How can a helical minibinder grip a surface where aromatic and aliphatic side chains lie among charged groups and exposed backbone? This site on Fc gamma receptor IIIa, a receptor for IgG antibodies, poses that problem across its strands and loops. All structures and outcomes here are computed from models of the interface, not measured.

Target sequence: MWQLLLPTALLLLVSAGMRTEDLPKAVVFLEPQWYRVLEKDSVTLKCQGAYSPEDNSTQWFHNESLISSQASSYFIDAATVDDSGEYRCQTNLSTLSDPVQLEVHIVPLN

Starting binder: QERGEDGEELRRRREIRESFARSPEVQAYQRKQMRRQLDAELEMMGPAAARLLRPHFFHSFFYQP

This is the structural model for those sequences.
């Protein structure tokens, strides 16, 4: 089955009119760049990927669940422990990203 | 002292954030993320360019002190 990958890749290039065999994975960035953050801190996740003119939406996933946001930046205004977990993004012209971990920590008293 | 308590909380939070940035685990994760970003950028240049350039970047990254 996968022995047909070379001819299939050529067909995808021709049929899409694009270099689909070269589509990169999308990449999730954290701002701030550290994966450990404090509760109530703001966190922005950004999706680096390619978009087509027809579809400039971003798909976001948190712990394998689709998030309703379609913006290229996902903003968490005040982080809670429930925001912890793995995030992925995908765009029309990029494949699904590797997961990025976010850990939200509670400030200890004392 | 209400004002002192607010200032103390802000100082404590800053110190914790700074400790996260110094953590070897956090720094190792950050290096892994930078590697993923580099790989994704190389793939956007095309497979031929990625094969040509990756060994040069690979050599530079692995031989840094």
């Amino acid at each position: 089955m996968w022995q047909l990958l070379l001819p299939t890749a050529l067909l995808l290039l021709v049929s899409a009119g694009m270099r689909t065999e070269d589509l990169p994975k999308a990449v999730v960035f954290l701002e701030p760049q550290w994966y450990r953050v404090l509760e109530k801190d703001s966190v922005t996740l950004k999706c680096q990927g390619a978009y087509s003119p027809e579809d400039n939406s971003t798909q976001w996933f948190h712990n394998e669940s689709l998030i309703s946001s379609q913006a290229s930046s996902y903003f968490i205004d005040a982080a809670t422990v429930d925001d912890s977990g793995e995030y992925r993004c995908q765009t029309n012209l990029s494949t699904l990203s590797d997961p990025v971990q976010l850990e939200v920590h509670i400030v200890p008293l004392n | 002292q209400e004002r002192g308590e607010d200032g103390e909380e802000l100082r404590r939070r800053r110190e914790i954030r700074e400790s996260f940035a110094r953590s070897p685990e956090v720094q190792a994760y950050q290096r892994k993320q930078m590697r993923r970003q580099l790989d994704a950028e190389l793939e956007m240049m095309g497979p031929a360019a990625a094969r040509l350039l990756r060994p040069h970047f690979f050599h530079s990254f692995f031989y840094q002190p």

Every substitution is in the binder. Each design is compared with the baseline, the best design so far, beginning with the starting binder.

## Design 1

Weaker or stronger: the binder with Arg17→Asn?

Prediction: Weaker. In helix 1, Arg17 lies against the target's Leu38 and forms a salt bridge with its Asp41. The variant cannot be placed reliably, but short, neutral asparagine presumably forfeits that charge pairing.

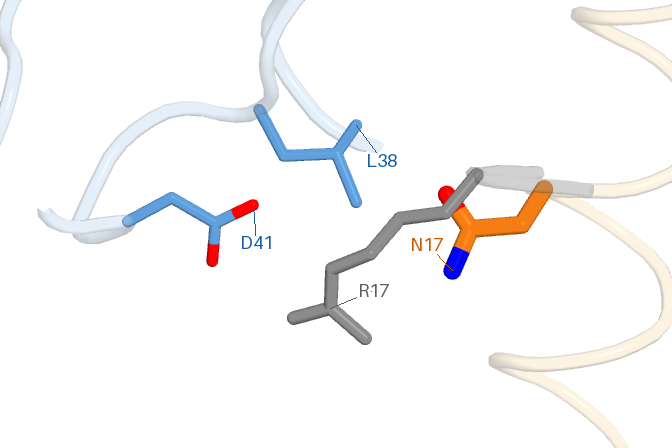
Arg17→Asn overlaid on the baseline pose, with the old side chain gray, the new one orange, and target Leu38 and Asp41 blue. These views use one predicted model apiece and draw its polar contacts as dashes; only those that persist from model to model count as bonds in the text.

## Design 2

Might the Phe20→Lys variant be expected to bind more poorly?

Prediction: Yes, far more poorly. Phe20, in helix 1, covers target Arg36, Val37, Leu38 and His105. No dependable pose emerges with lysine, whose positive charge probably suits neither the hydrophobic side chains nor the arginine in this patch.

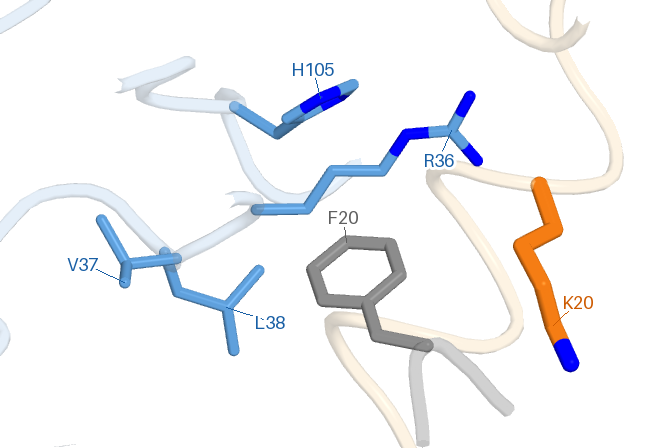
Phe20→Lys overlaid on the baseline pose, beside target Arg36, Val37, Leu38 and His105.

## Design 3

Is the Arg12→Trp/Ala40→Ile variant a poorer binder than the baseline?

Prediction: Yes, a poorer binder. Arg12 in helix 1 rests on target Val107, while Ala40 in helix 2 grazes target Lys25 and Val27. Added bulk may be hard to accommodate, but the variant's placement is uncertain and neither substitution can be singled out.

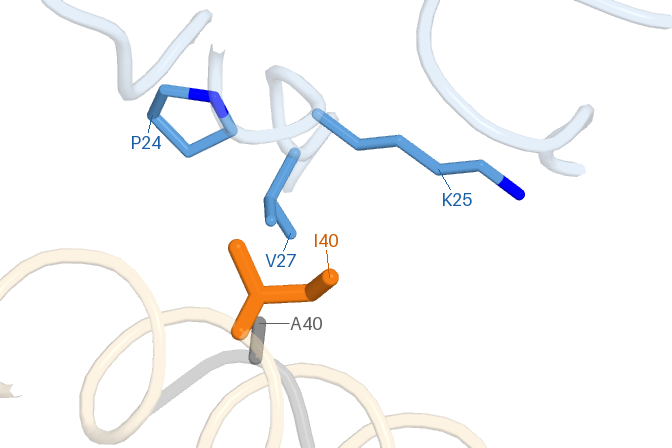
Ala40→Ile beside target Pro24, Lys25 and Val27.

## Design 4

Weaker or stronger: the binder with Arg13→Met/Arg36→Met?

Prediction: Much weaker. Arg13 in helix 1 touches the target's Leu38 and Val107, hydrogen-bonds to its Glu39 backbone and pairs with its Asp41. Binder Arg36 in helix 2 pairs with the target's Asp98 and hydrogen-bonds to its Pro99 backbone. The variant has no reliable pose. Methionine cannot replace these polar links, which likely explains the combined loss.

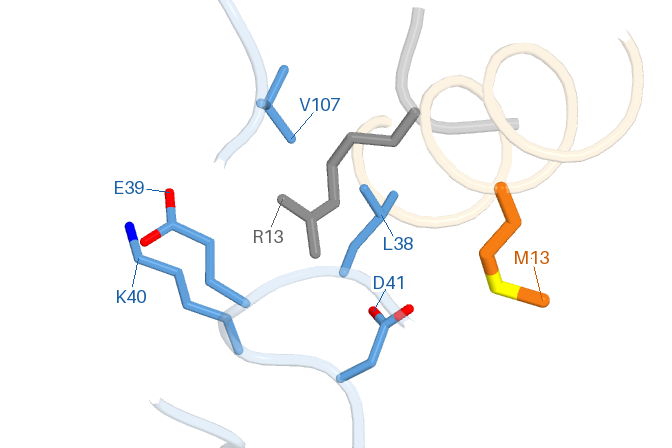
Arg13→Met overlaid on the baseline pose, beside target Leu38, Glu39, Asp41 and Val107.

## Design 5

Might Phe20→Trp be expected to weaken binding?

Prediction: No; binding should improve. Tryptophan keeps target Arg36, Val37 and Leu38 covered and trades His105 for Trp34, suggesting that a broader ring fits this patch better. The pose shifts too: binder Tyr29 gains target Gln33 and Trp34 but loses a backbone hydrogen bond, and binder Val26 leaves target Tyr35 and Arg36. This design becomes the baseline.

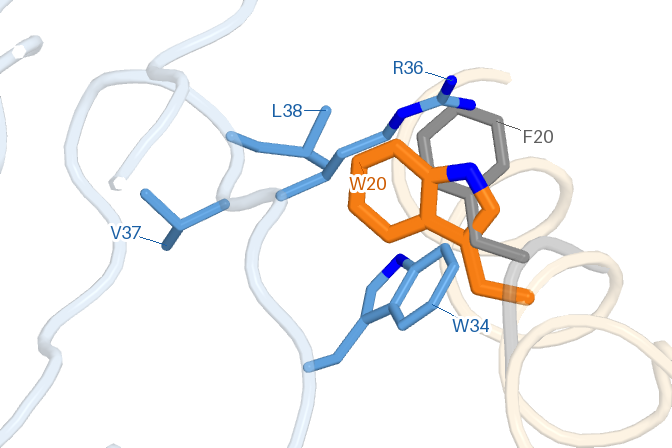
Phe20→Trp beside target Trp34, Arg36, Val37 and Leu38, with the old binder overlaid on the new pose.

## Design 6

Is the Tyr29→Ser variant a poorer binder than the baseline?

Prediction: Yes, a poorer one. Tyr29 in helix 2 spans target Gln33, Trp34 and Tyr35, whereas serine reaches only Tyr35. The binder shifts and its own Gln33 meets target Phe29 and the Leu30 backbone, apparently without making up for the lost reach.

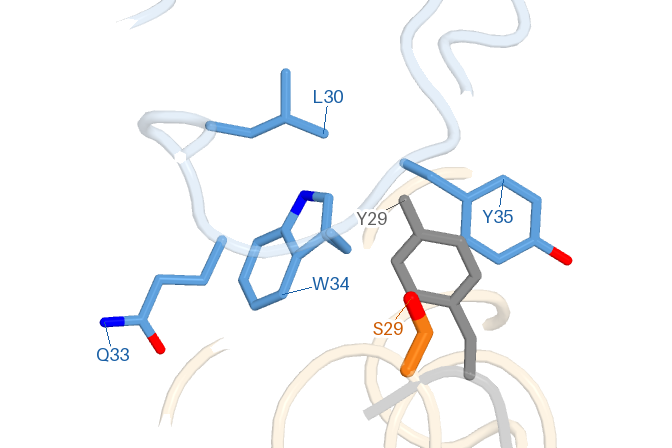
Tyr29→Ser beside target Leu30, Gln33, Trp34 and Tyr35.

## Design 7

Weaker or stronger: the binder with Glu43→Ile?

Prediction: Neither. In helix 2, isoleucine settles against target Pro24, which glutamate only brushes. Elsewhere, binder Arg12 gains a backbone hydrogen bond to target Asn110, while binder Leu53 leaves target Leu10. These changes may cancel, and the substitution is not kept.

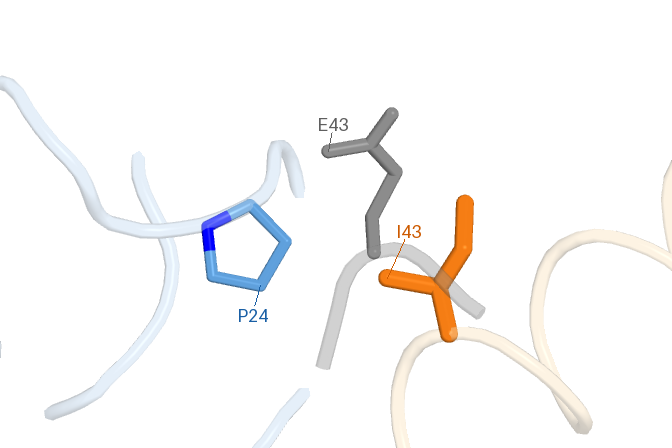
Glu43→Ile beside target Pro24.

## Design 8

Might the Arg36→Phe variant be expected to bind more poorly?

Prediction: Yes, poorer binding is expected. In the baseline, binder Arg36 hydrogen-bonds to the target's Val28 backbone and leans on its Phe29. Phenylalanine cannot donate that bond and only skims Phe29, which probably accounts for the decline.

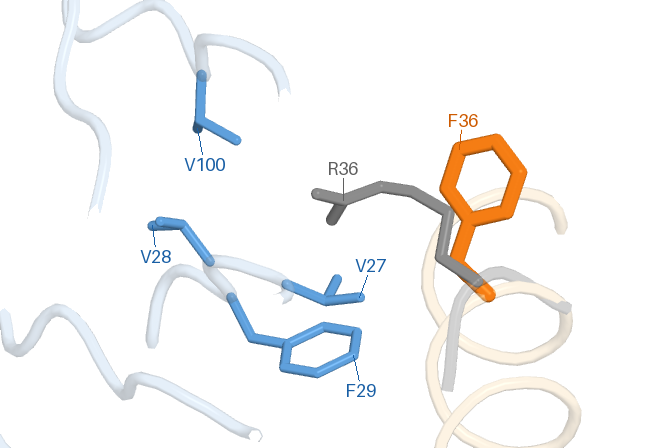
Arg36→Phe beside target Val27, Val28, Phe29 and Val100.

## Design 9

Is the Phe61→Trp variant a poorer binder than the baseline?

Prediction: No, an equivalent binder. Phe61 in helix 3 touches target Trp2, while tryptophan finds no lasting partner. That contact seems to matter little, and the baseline stands.

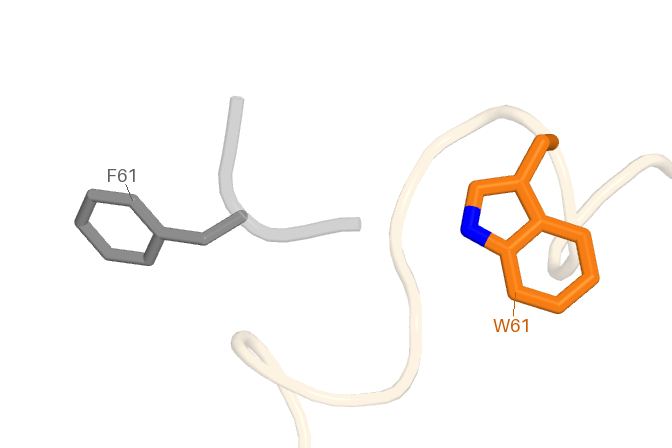
Phe61→Trp with the old binder overlaid on the new pose and no target residue close enough to draw.

## Design 10

Weaker or stronger: the binder with Arg13→Tyr/Gln33→Tyr?

Prediction: Much weaker. Binder Gln33, in helix 2, scarcely meets target Phe29, whereas Arg13 holds target Asp41 and the Glu39 backbone. Losing the arginine is a plausible cause, but the variant has no trustworthy pose and either tyrosine could contribute.

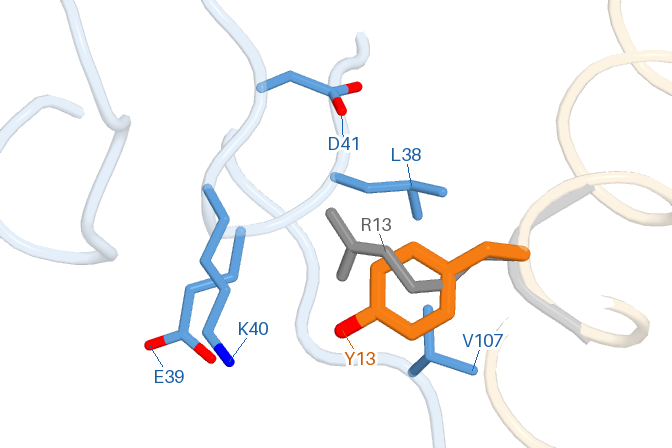
Arg13→Tyr beside target Leu38, Glu39, Asp41 and Val107.

## Design 11

Might Glu25→Asp/His56→Phe be expected to weaken binding?

Prediction: No; binding should be similar. Glu25 in helix 2 grazes target Trp34 and Arg36, and aspartate grazes only Trp34. Position 56 in helix 3 has no consistent contact either way. Although the pose shifts, both positions appear peripheral, and neither substitution is kept.

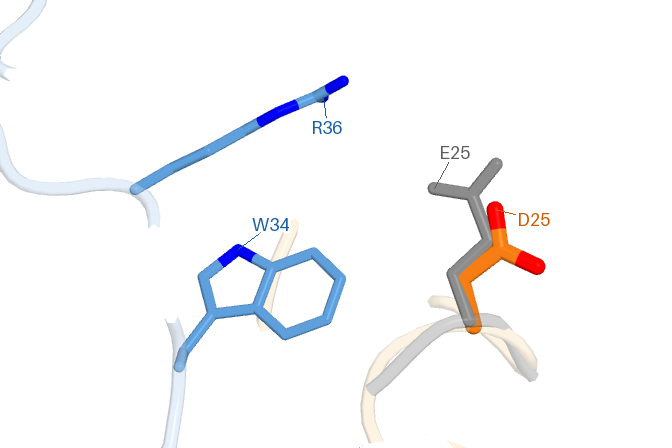
Glu25→Asp beside target Trp34 and Arg36.

## Design 12

Is the Tyr29→Lys variant a poorer binder than the baseline?

Prediction: No, a better binder. Lysine gives up target Gln33 and Trp34 but stays against Tyr35 and adds a salt bridge to Glu103. Unlike serine, it offers a long chain with a charged tip, which likely explains the gain. As the pose shifts, binder Val26 returns to target Tyr35 and Arg36, while binder Arg36 loses its backbone hydrogen bond. Lys29 joins Trp20 in the baseline.

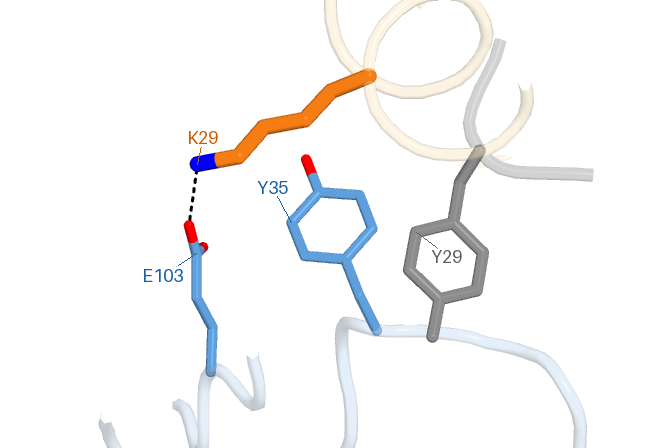
Tyr29→Lys beside target Tyr35 and Glu103, with the old binder overlaid on the new pose.

## Design 13

Weaker or stronger: the binder with Arg12→Gln?

Prediction: Neither. Arg12 now hydrogen-bonds to the backbone of target Pro108; glutamine instead rests on target Val107. The exchange looks even, suggesting that charge is dispensable here. The baseline keeps arginine.

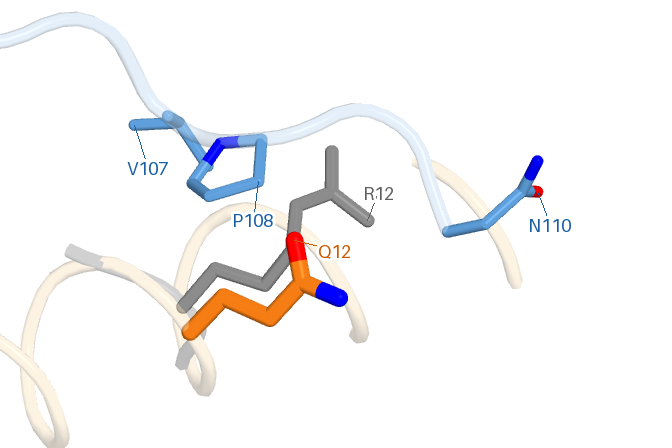
Arg12→Gln beside target Val107, Pro108 and Asn110.

## Design 14

Might the Glu5→Phe/Glu41→Leu variant be expected to bind more poorly?

Prediction: No; it should bind better. Glu5, in a loop, has no regular partner, but phenylalanine lies against target Lys40. In helix 2, Glu41 touches target Phe29 and Gln48, and leucine retains only Phe29. Binder Gln37 also gains target Val27. Nonpolar surfaces may suit the lysine's carbon chain and the Phe29 ring, though neither substitution can be credited alone. Both enter the baseline.

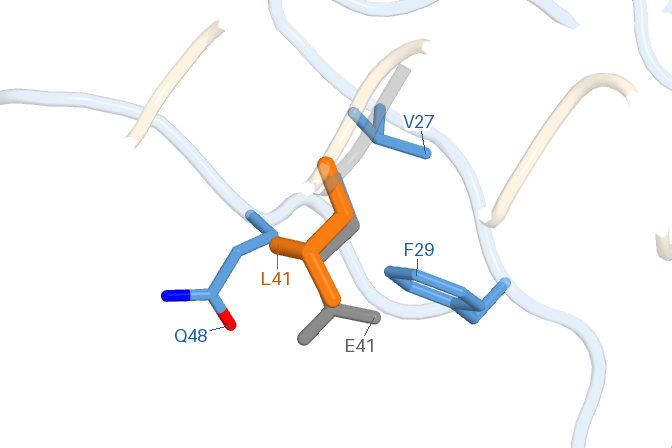
Glu41→Leu beside target Val27, Phe29 and Gln48.

## Design 15

Is the Arg13→Val variant a poorer binder than the baseline?

Prediction: Yes, a poorer binder. Valine still touches target Leu38 and Val107, but loses the Glu39 backbone hydrogen bond and the Asp41 salt bridge. The pose shifts, and binder Phe5 leaves target Lys40. Packing alone appears insufficient at position 13.

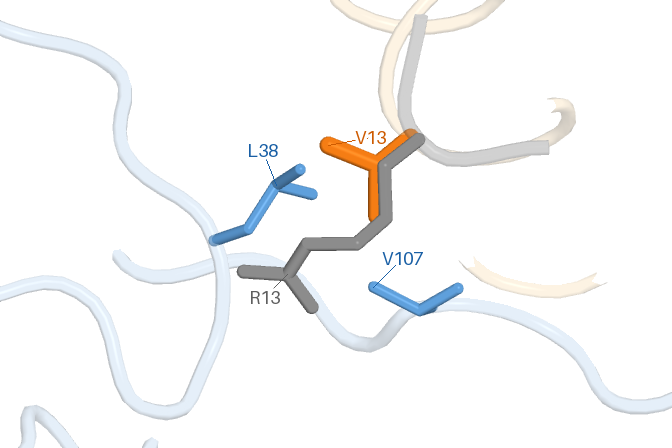
Arg13→Val beside target Leu38 and Val107, with the old binder overlaid on the new pose.

## Design 16

Weaker or stronger: the current baseline with Phe61→Trp?

Prediction: Neither. This time neither ring engages the target consistently, so the extra size presumably has nothing to act on. Phe61 stays.

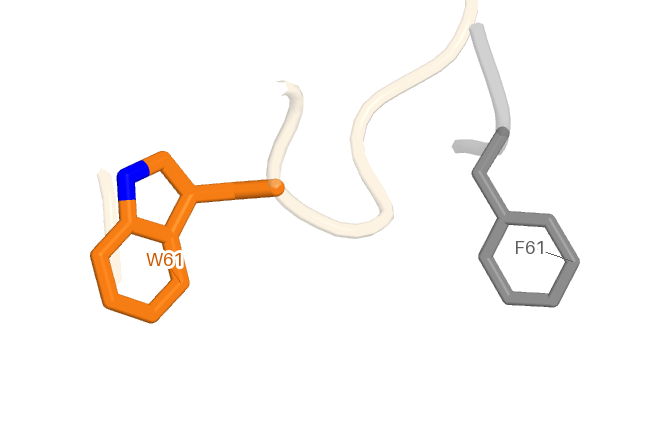
Phe61→Trp with the old binder overlaid on the new pose and no target residue near enough to show.

## Design 17

Might Gln30→Met be expected to weaken binding?

Prediction: Yes, weaker binding is expected. Gln30 in helix 2 hydrogen-bonds to the backbone of target Gln33 and Tyr35 and lies against Trp34 and Tyr35. Methionine touches all three but makes neither bond, the likely reason for the decline. Nearby contacts also rearrange, and the baseline keeps glutamine.

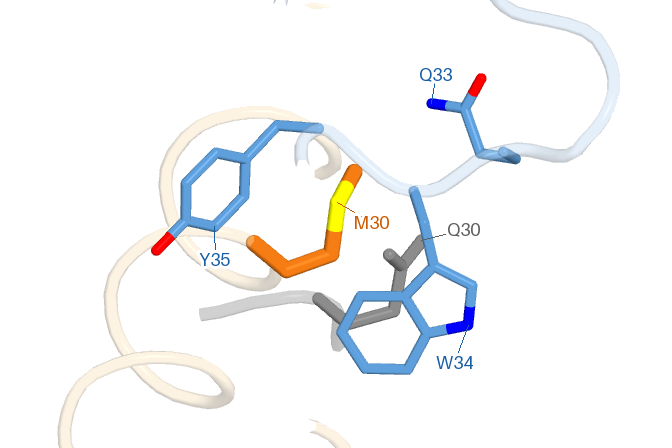
Gln30→Met beside target Gln33, Trp34 and Tyr35.

## What the target wants

The best design carries Glu5→Phe/Phe20→Trp/Tyr29→Lys/Glu41→Leu. Its interface is modelled with confidence, and it is predicted to bind far better than the starting binder.

Final sequence: QERGFDGEELRRRREIRESWARSPEVQAKQRKQMRRQLDALLEMMGPAAARLLRPHFFHSFFYQP

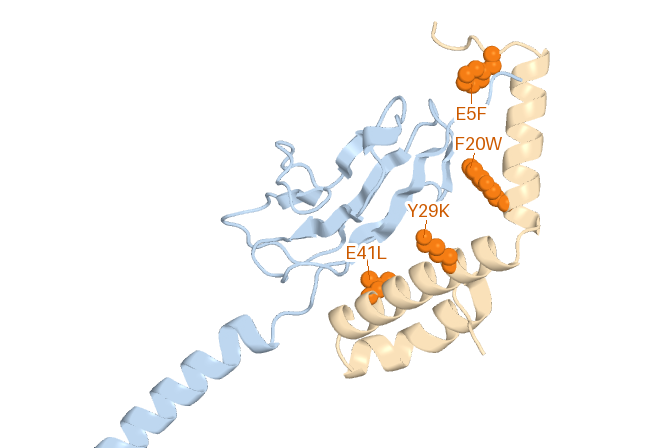
The final complex, with the target pale blue, the binder pale orange and side chains that differ from the start as orange spheres.

In binder helix 1, the predictions favor arginines at 13 and 17, which lie against target Leu38 and pair with target Asp41. They also favor a large aromatic at 20, preferably tryptophan, over target Arg36, Val37 and Leu38.

In helix 2, they favor lysine at 29 to reach target Glu103, glutamine at 30 to hydrogen-bond to the target backbone, and arginine over phenylalanine at 36. Leucine at 41 and phenylalanine at loop position 5 are favored as a pair. Binder positions 25, 43, 56 and 61 tolerate the substitutions tried, and 12 accepts glutamine.

The predictions argue against lysine at 20, a very short side chain at 29, and replacements that give up the salt bridges or backbone hydrogen bonds at 13, 17 and 30, even where packing survives.